Biochemist: The target is ORF060 from Bacilli: MDTNKLKSKLVYNKIDPSTLLDSLKEKGINISKSSYYKRMRGEVEFSLSEIRSIADILELTPEEIMDIFFN

The starting design is a 78-residue minibinder: MNEEELRRLARALAARVDEAALERFLDSLEPQLRRLERRAARDPGVREIIAQIRQIYGVAFWVLASMRERRRRRRRRQ

Predicted starting complex, target first:
């Protein structure tokens, strides 16, 4: 996973962590802020369901999905 | 399975499978991956299988995302 590309996409869309976590919660995915930061530091992998939901929230293109999560 | 074979599978899936069936396929892989991850500490060979499953998932999800992108572009209002 390329966390720098994910961070860049979040910054570009002006989405802070609280907004992302709220959007994930609406999709049934509950991640604490500390767990989110562990994932962003590369300490824990995002689950596949988390990846799919993030891709939907950010409206990632197929190329962005591969570049960020499946490189 | 190599990357070339995975891409060929993705194209075949896109031509033959509806979006819901592809979603069910993706949903079916996650519990199997989690089971293998729990075993990985005691069986190094499982790590290669995990990597292969993640590659299959990524290609299949690429196909799903492509279908969704195409549908969004031609969506009709109700």
């Amino acid at each position: 996973m390329d966390t720098n590309k994910l961070k860049s996409k979040l910054v570009y869309n002006k989405i802070d962590p609280s907004t992302l976590l709220d959007s994930l919660k609406e999709k049934g995915i509950n991640i604490s802020k500390s767990s989110y930061y562990k994932r962003m530091r590369g300490e824990v992998e995002f689950s596949l369901s988390e990846i799919r939901s993030i891709a939907d929230i950010l409206e990632l293109t197929p190329e962005e999905i591969m570049d960020i999560f499946f490189n | 399975m190599n990357e070339e074979e995975l891409r060929r599978l993705a194209r075949a899936l896109a031509a033959r499978v509806d979006e819901a069936a592809l979603e069910r396929f993706l949903d079916s892989l996650e519990p199997q991956l989690r089971r293998l991850e729990r075993r990985a500490a005691r069986d190094p060979g499982v790590r290669e299988i995990i990597a292969q499953i993640r590659q299959i998932y990524g290609v299949a999800f690429w196909v799903l995302a492509s279908m969704r992108e195409r549908r969004r572009r031609r969506r009709r209002r109700q």

Where do they meet?

Structural biologist: The binder's second and third helices cover a largely helical site, where the target offers nonpolar Leu48, Pro62, Ile65, Met66 and Phe70 alongside charged Glu45 and Arg52. All structures and binding outcomes here are predictions, with no measurements behind them. Residues belong to the binder unless we assign them to the target.

Biochemist: The first step puts leucine in place of Glu23, tyrosine in place of Arg54 and serine in place of Tyr57. Glu23 grazes target Arg52, Arg54 pairs with target Glu45, and Tyr57 rests against target Leu48, Arg52 and Phe70. Is predicted binding better?

Structural biologist: No, worse, and no reliable pose emerges. Losing both a salt bridge and aromatic packing may be responsible. The starting sequence remains the working design.

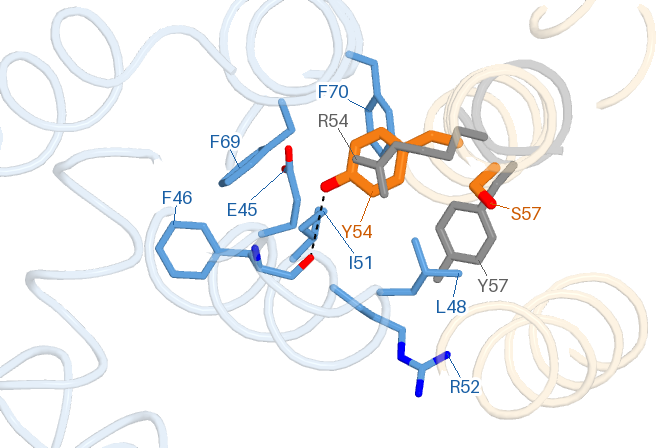
Tyrosine replaces Arg54 and serine replaces Tyr57 near target Glu45, Leu48 and Arg52, with old side chains gray, new ones orange and target residues blue. Throughout, dashed lines are the polar contacts of just the one model drawn; the description keeps to bonds found in a majority of the models.

Biochemist: Next come histidine in place of Tyr57 and valine in place of Trp62, which lies against target Pro62 and Met66. This would impair recognition: true?

Structural biologist: Not true; predicted recognition improves, and this becomes the working design. His57 still contacts target Leu48 and Arg52, adding a hydrogen bond to the latter, while Val62 only brushes the target. Arg54 gains packing against target Glu45 and Leu48 and a hydrogen bond to the backbone of target Phe46. Smaller side chains may let the helix settle better, though neither change is isolated.

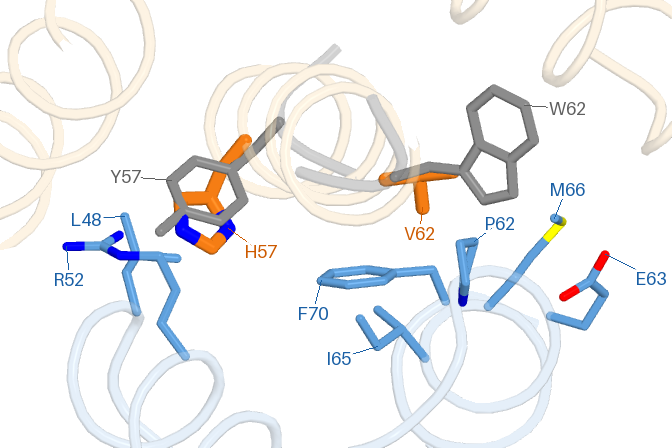
Histidine replaces Tyr57 and valine replaces Trp62 near target Leu48, Arg52, Pro62 and Met66.

Biochemist: Take tryptophan in place of Asp27, aspartate in place of Arg54 and isoleucine in place of Ala65. The originals meet target Arg52, Glu45 and Pro62, respectively. Does computed affinity go up or down?

Structural biologist: Sharply down, without a dependable pose. The likely cost is removing two salt bridges while setting an acid beside target Glu45.

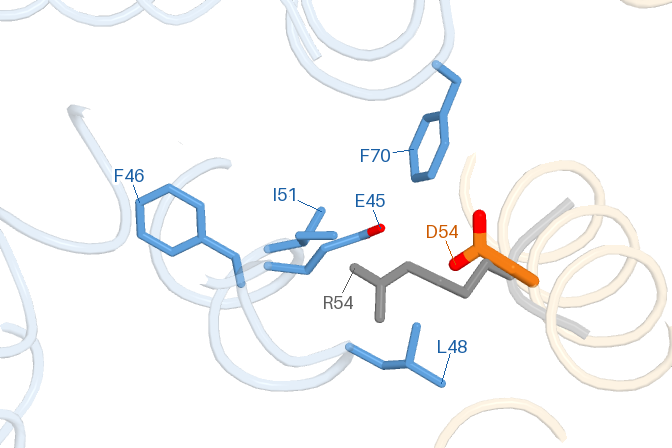
Aspartate replaces Arg54 near target Glu45 and Phe46, overlaid on the earlier pose.

Biochemist: What happens with methionine in place of Glu3, which skims target Met66, and glycine in place of Ala65, against target Pro62?

Structural biologist: Predicted binding deteriorates greatly, leaving the placement uncertain. Glycine may loosen the helix as well as removing a packing methyl group.

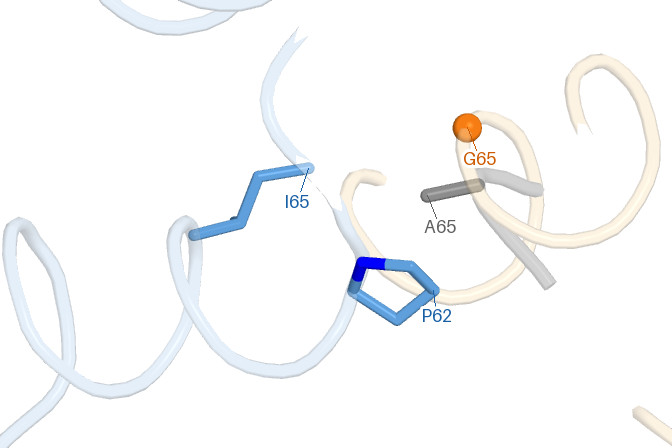
Glycine replaces Ala65 near target Pro62 and Ile65, overlaid on the earlier pose.

Biochemist: What's the outcome of valine alone in place of that Ala65?

Structural biologist: No meaningful shift in predicted binding. Val65 keeps the contact with target Pro62, and both it and Val62 now lean on target Ile65. The extra contact brings no evident benefit, so alanine stays.

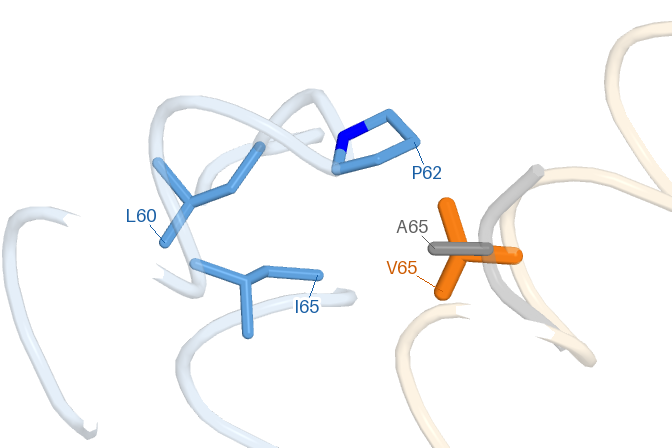
Valine replaces Ala65 beside target Pro62 and Ile65.

Biochemist: Neither Leu6 nor Arg7, in the first helix, touches the target steadily. Is binding better with tryptophan in place of Leu6, leucine in place of Arg7 and proline in place of Ala65?

Structural biologist: No, it is predicted to be far worse, with no settled pose. Proline is my suspect, since it interrupts a helix's backbone hydrogen bonds, but the other changes could contribute.

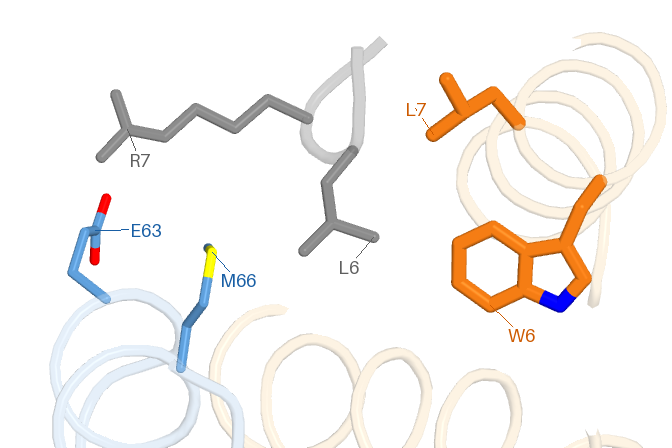
Tryptophan replaces Leu6 and leucine replaces Arg7 near target Glu63 and Met66, overlaid on the earlier pose.

Biochemist: Glu69 rests on target Pro62, near the like charge of target Glu63. Arginine in its place would impair recognition: true?

Structural biologist: True, predicted recognition suffers badly, and no clear pose remains. Charge alone would suggest a gain, so the contacts don't explain this.

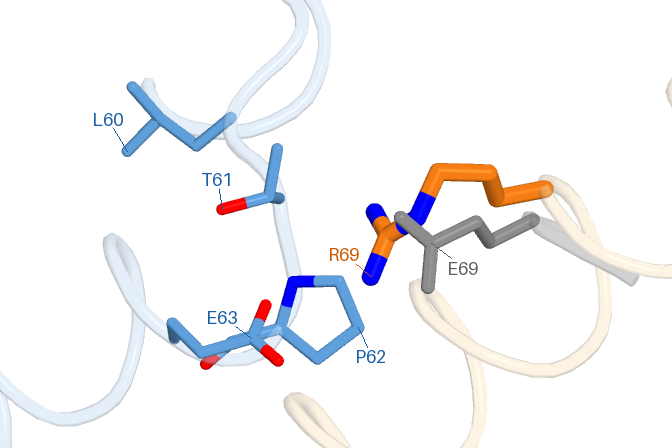
Arginine replaces Glu69 near target Pro62 and Glu63, overlaid on the earlier pose.

Biochemist: Would you expect serine in place of Glu3, at the fringe of target Met66, to push affinity up or down?

Structural biologist: Neither direction, the predictions suggest. Serine touches that methionine just as lightly, so probably little is at stake. Glu3 stays in the working design.

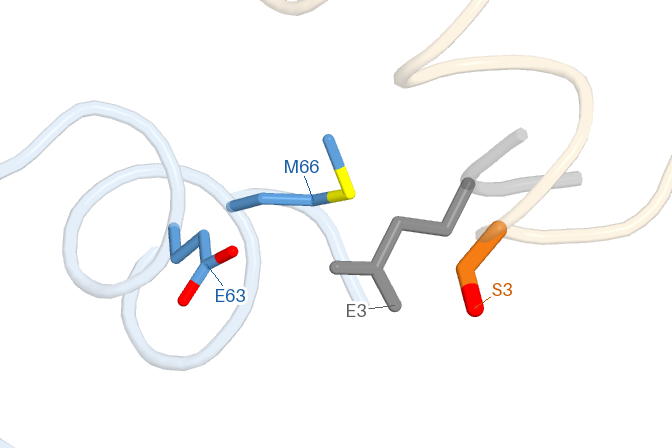
Serine replaces Glu3 near target Glu63 and Met66.

Biochemist: On the second helix, Leu33 nestles against target Leu48. What happens with tryptophan in its place?

Structural biologist: Modelled binding deteriorates severely, with no trustworthy pose. The bulky ring probably cannot fit where the two leucines meet.

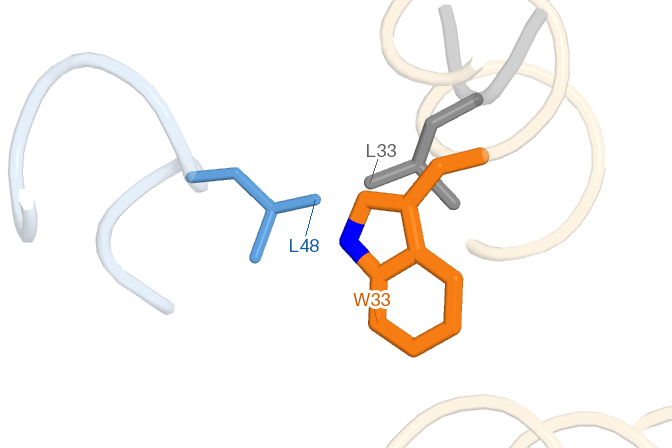
Tryptophan replaces Leu33 beside target Leu48.

Biochemist: What's the outcome of aspartate in place of Leu26, which lies along target Arg52?

Structural biologist: A large predicted reduction, and no reliable placement. Although an acid might pair with arginine, this position seems to need leucine's nonpolar bulk.

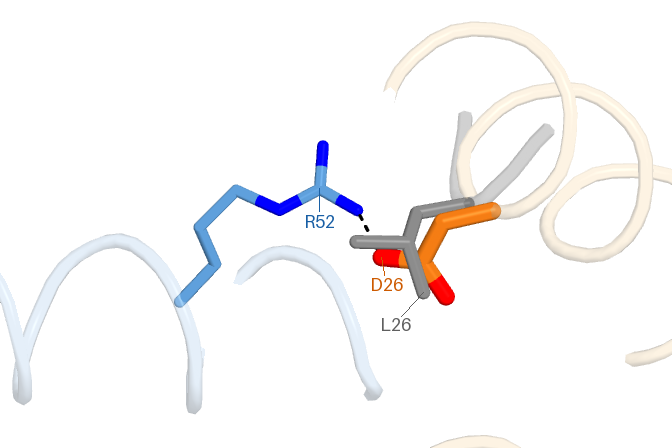
Aspartate replaces Leu26 beside target Arg52.

Biochemist: Leu29 only grazes target Leu48. Is binding better with lysine in its place?

Structural biologist: No, predicted binding is much worse and the pose uncertain. So faint a contact hardly explains that; perhaps Leu29 supports the binder's own fold.

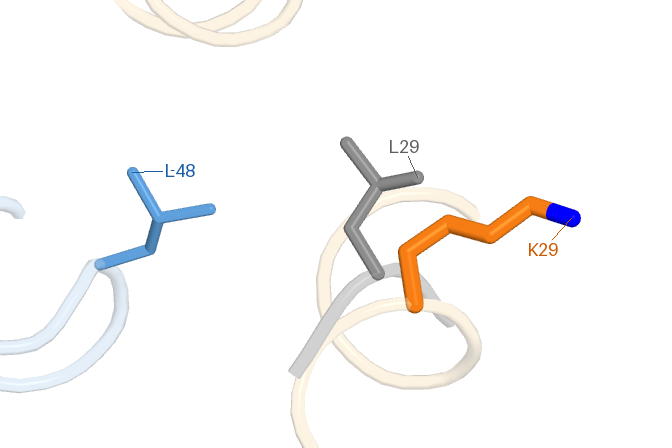
Lysine replaces Leu29 near target Leu48.

Biochemist: This step puts asparagine in place of Arg54, phenylalanine in place of His57 and arginine in place of Glu69, whose partners include target Glu45, Arg52 and Pro62, respectively. Recognition would suffer: true?

Structural biologist: True, the predicted loss is large, with no convincing pose. Arg69 does comparable harm alone, so the other two changes can't be judged.

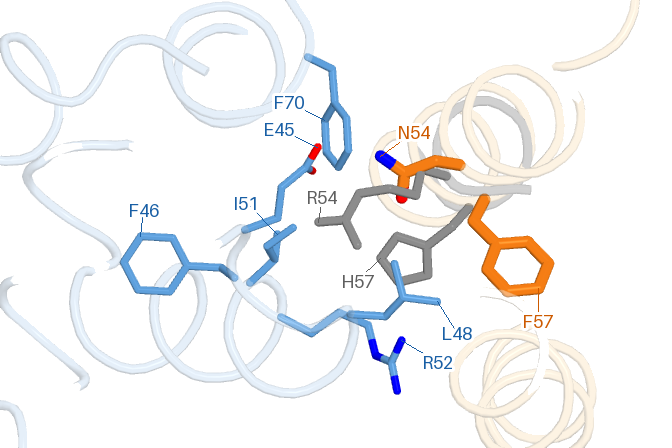
Asparagine replaces Arg54 and phenylalanine replaces His57 near target Glu45, Leu48 and Arg52, overlaid on the earlier pose.

Biochemist: Consider lysine in place of Arg7, alanine in place of Leu26 and aspartate in place of Glu30. Glu30 hydrogen-bonds to the backbone of target Leu48 and Ser49. Does affinity rise or fall?

Structural biologist: Computed affinity falls steeply, and the pose is unresolved. Aspartate may be too short to reach that backbone, and alanine too small to cover target Arg52.

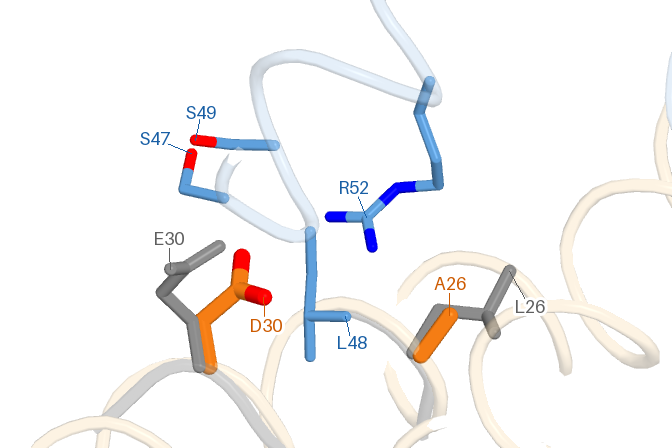
Aspartate replaces Glu30 and alanine replaces Leu26 near target Leu48, Ser49 and Arg52, overlaid on the earlier pose.

Biochemist: What happens with lysine in place of Leu26, against target Arg52?

Structural biologist: Binding is expected to deteriorate greatly, again without a clear pose. Repulsion could contribute, but aspartate also fares badly, so lost nonpolar packing is the likelier common cause.

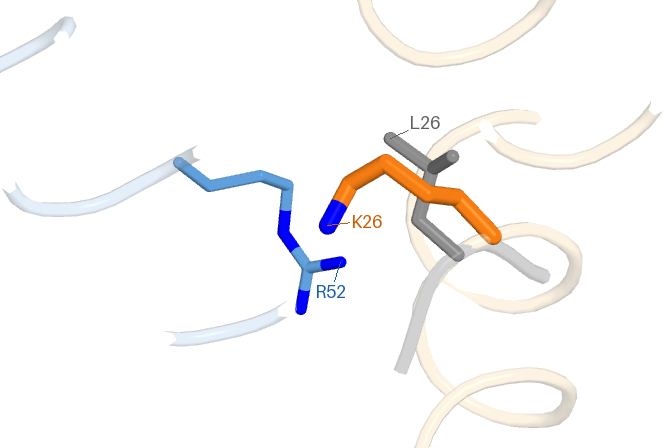
Lysine replaces Leu26 beside target Arg52.

Biochemist: What's the outcome of serine in place of Glu3, alanine in place of Gly58 and glutamate in place of Ser66? The originals just brush target Met66, Phe70 and Pro62, respectively.

Structural biologist: A predicted improvement, and all three enter the working design. Ala58 and Phe61 now press against target Phe70, and Glu66 and Arg7 against target Pro62, though Arg54 loses its packing and backbone hydrogen bond. Alanine may fill a gap and steady the helix. Ser3 is neutral alone, which points to Ala58, Glu66 or both.

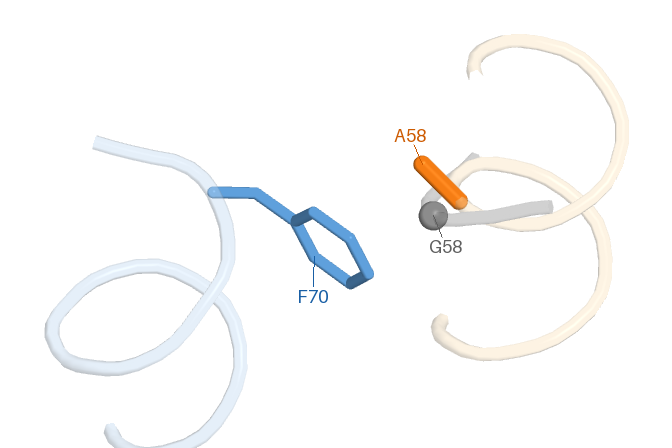
Alanine replaces Gly58 beside target Phe70.

Biochemist: His57 now touches target Leu48 and hydrogen-bonds to target Arg52. Is binding better with isoleucine in its place?

Structural biologist: No, it is predicted to be worse. Ile57 contacts target Leu48 and Phe70 but cannot make that bond. Nearby packing shifts, and Glu30 loses a hydrogen bond to target Ser49, so the branched side chain may seat the helices less well.

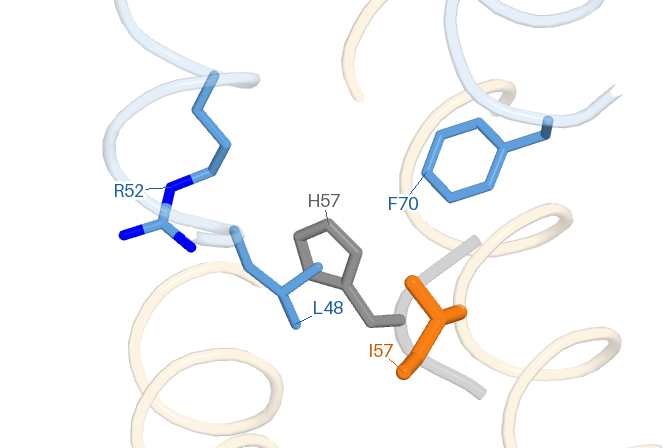
Isoleucine replaces His57 among target Leu48, Arg52 and Phe70.

Biochemist: Take alanine in place of Glu69, on target Pro62, and leucine in place of Arg72, which skims the target's Glu59 to Thr61 loop. Recognition would be impaired: true?

Structural biologist: True, and heavily, according to the prediction, which yields no firm pose. A second loss involving Glu69 suggests it matters, though Arg72 may too.

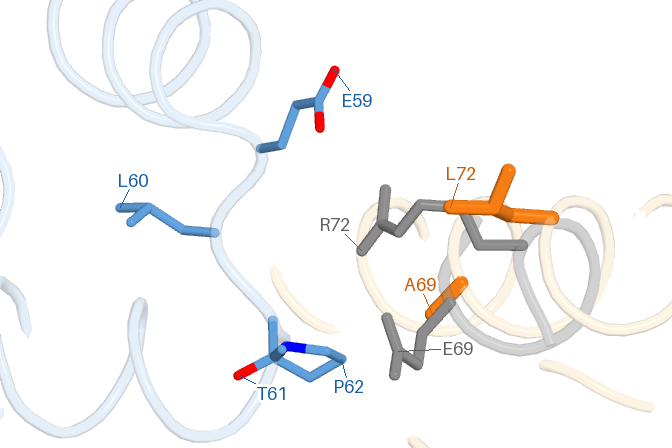
Alanine replaces Glu69 and leucine replaces Arg72 near target Glu59, Thr61 and Pro62.

Biochemist: Asp27 forms a salt bridge with target Arg52. In your view, does glutamine in its place move affinity up or down?

Structural biologist: Far down in the prediction, with no dependable placement. Glutamine can hydrogen-bond but is neutral, so the negative charge probably matters.

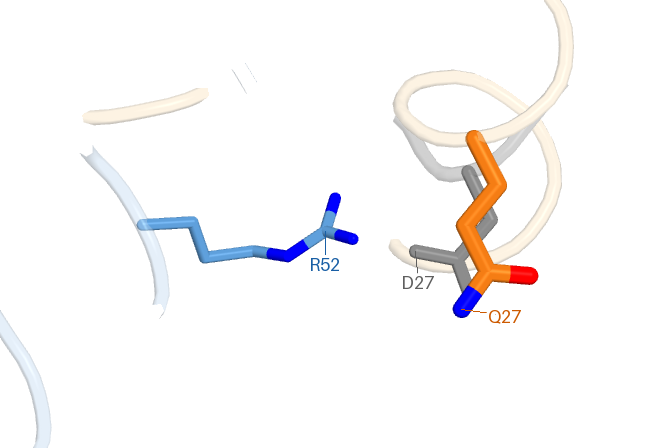
Glutamine replaces Asp27 beside target Arg52.

Biochemist: Glu23 now has no steady target contact. What happens with leucine in its place?

Structural biologist: Predicted binding improves, and the change is kept. Leu23 lightly touches target Arg52, while His57 gains packing against target Phe70 and loses its hydrogen bond, which therefore seems dispensable. Leucine may extend the nonpolar surface beside Leu26, though the contacts explain little. The first step's loss probably comes from its other changes.

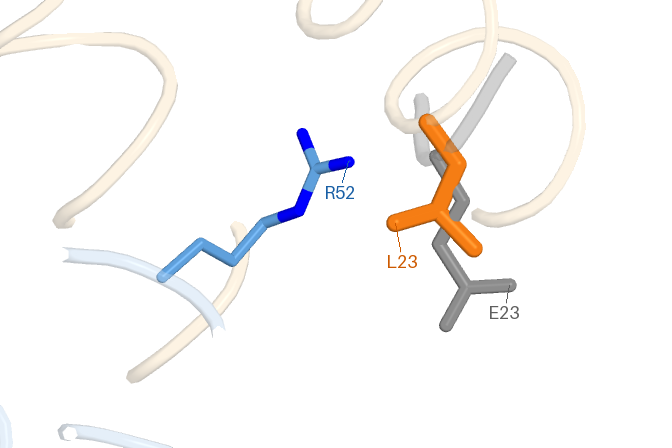
Leucine replaces Glu23 near target Arg52.

Biochemist: Which design is best overall?

Structural biologist: The one carrying Ser3, Leu23, His57, Ala58, Val62 and Glu66: MNSEELRRLARALAARVDEAALLRFLDSLEPQLRRLERRAARDPGVREIIAQIRQIHAVAFVVLAEMRERRRRRRRRQ

It is predicted to bind far better than the start, with a confidently modelled interface.

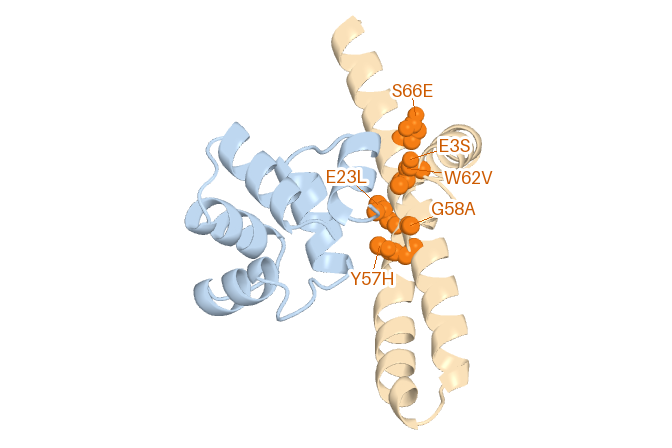
The final complex shows the target in pale blue and the binder in pale orange, with side chains that differ from the start as orange spheres.

Biochemist: So what does this target want from a binder?

Structural biologist: The predictions favor surrounding target Arg52 with leucines at binder positions 23 and 26 and an acid at 27. Around target Leu48, they favor Leu33 for packing, Glu30 for reaching the backbone, and histidine over isoleucine at 57. Phe61, with small Ala58, Val62 and Ala65, covers the target's nonpolar patch of Pro62, Ile65, Met66 and Phe70, while Glu69 also rests on that proline. Arg7, Arg54 and Arg68 pair with target Glu63, Glu45 and Asp56, respectively.

They disfavor charge at binder position 26, lysine at 29, tryptophan at 33, glutamine at 27 and arginine at 69. Glycine or proline at 65 and replacing Arg54 also look risky, though that evidence comes only from combined changes.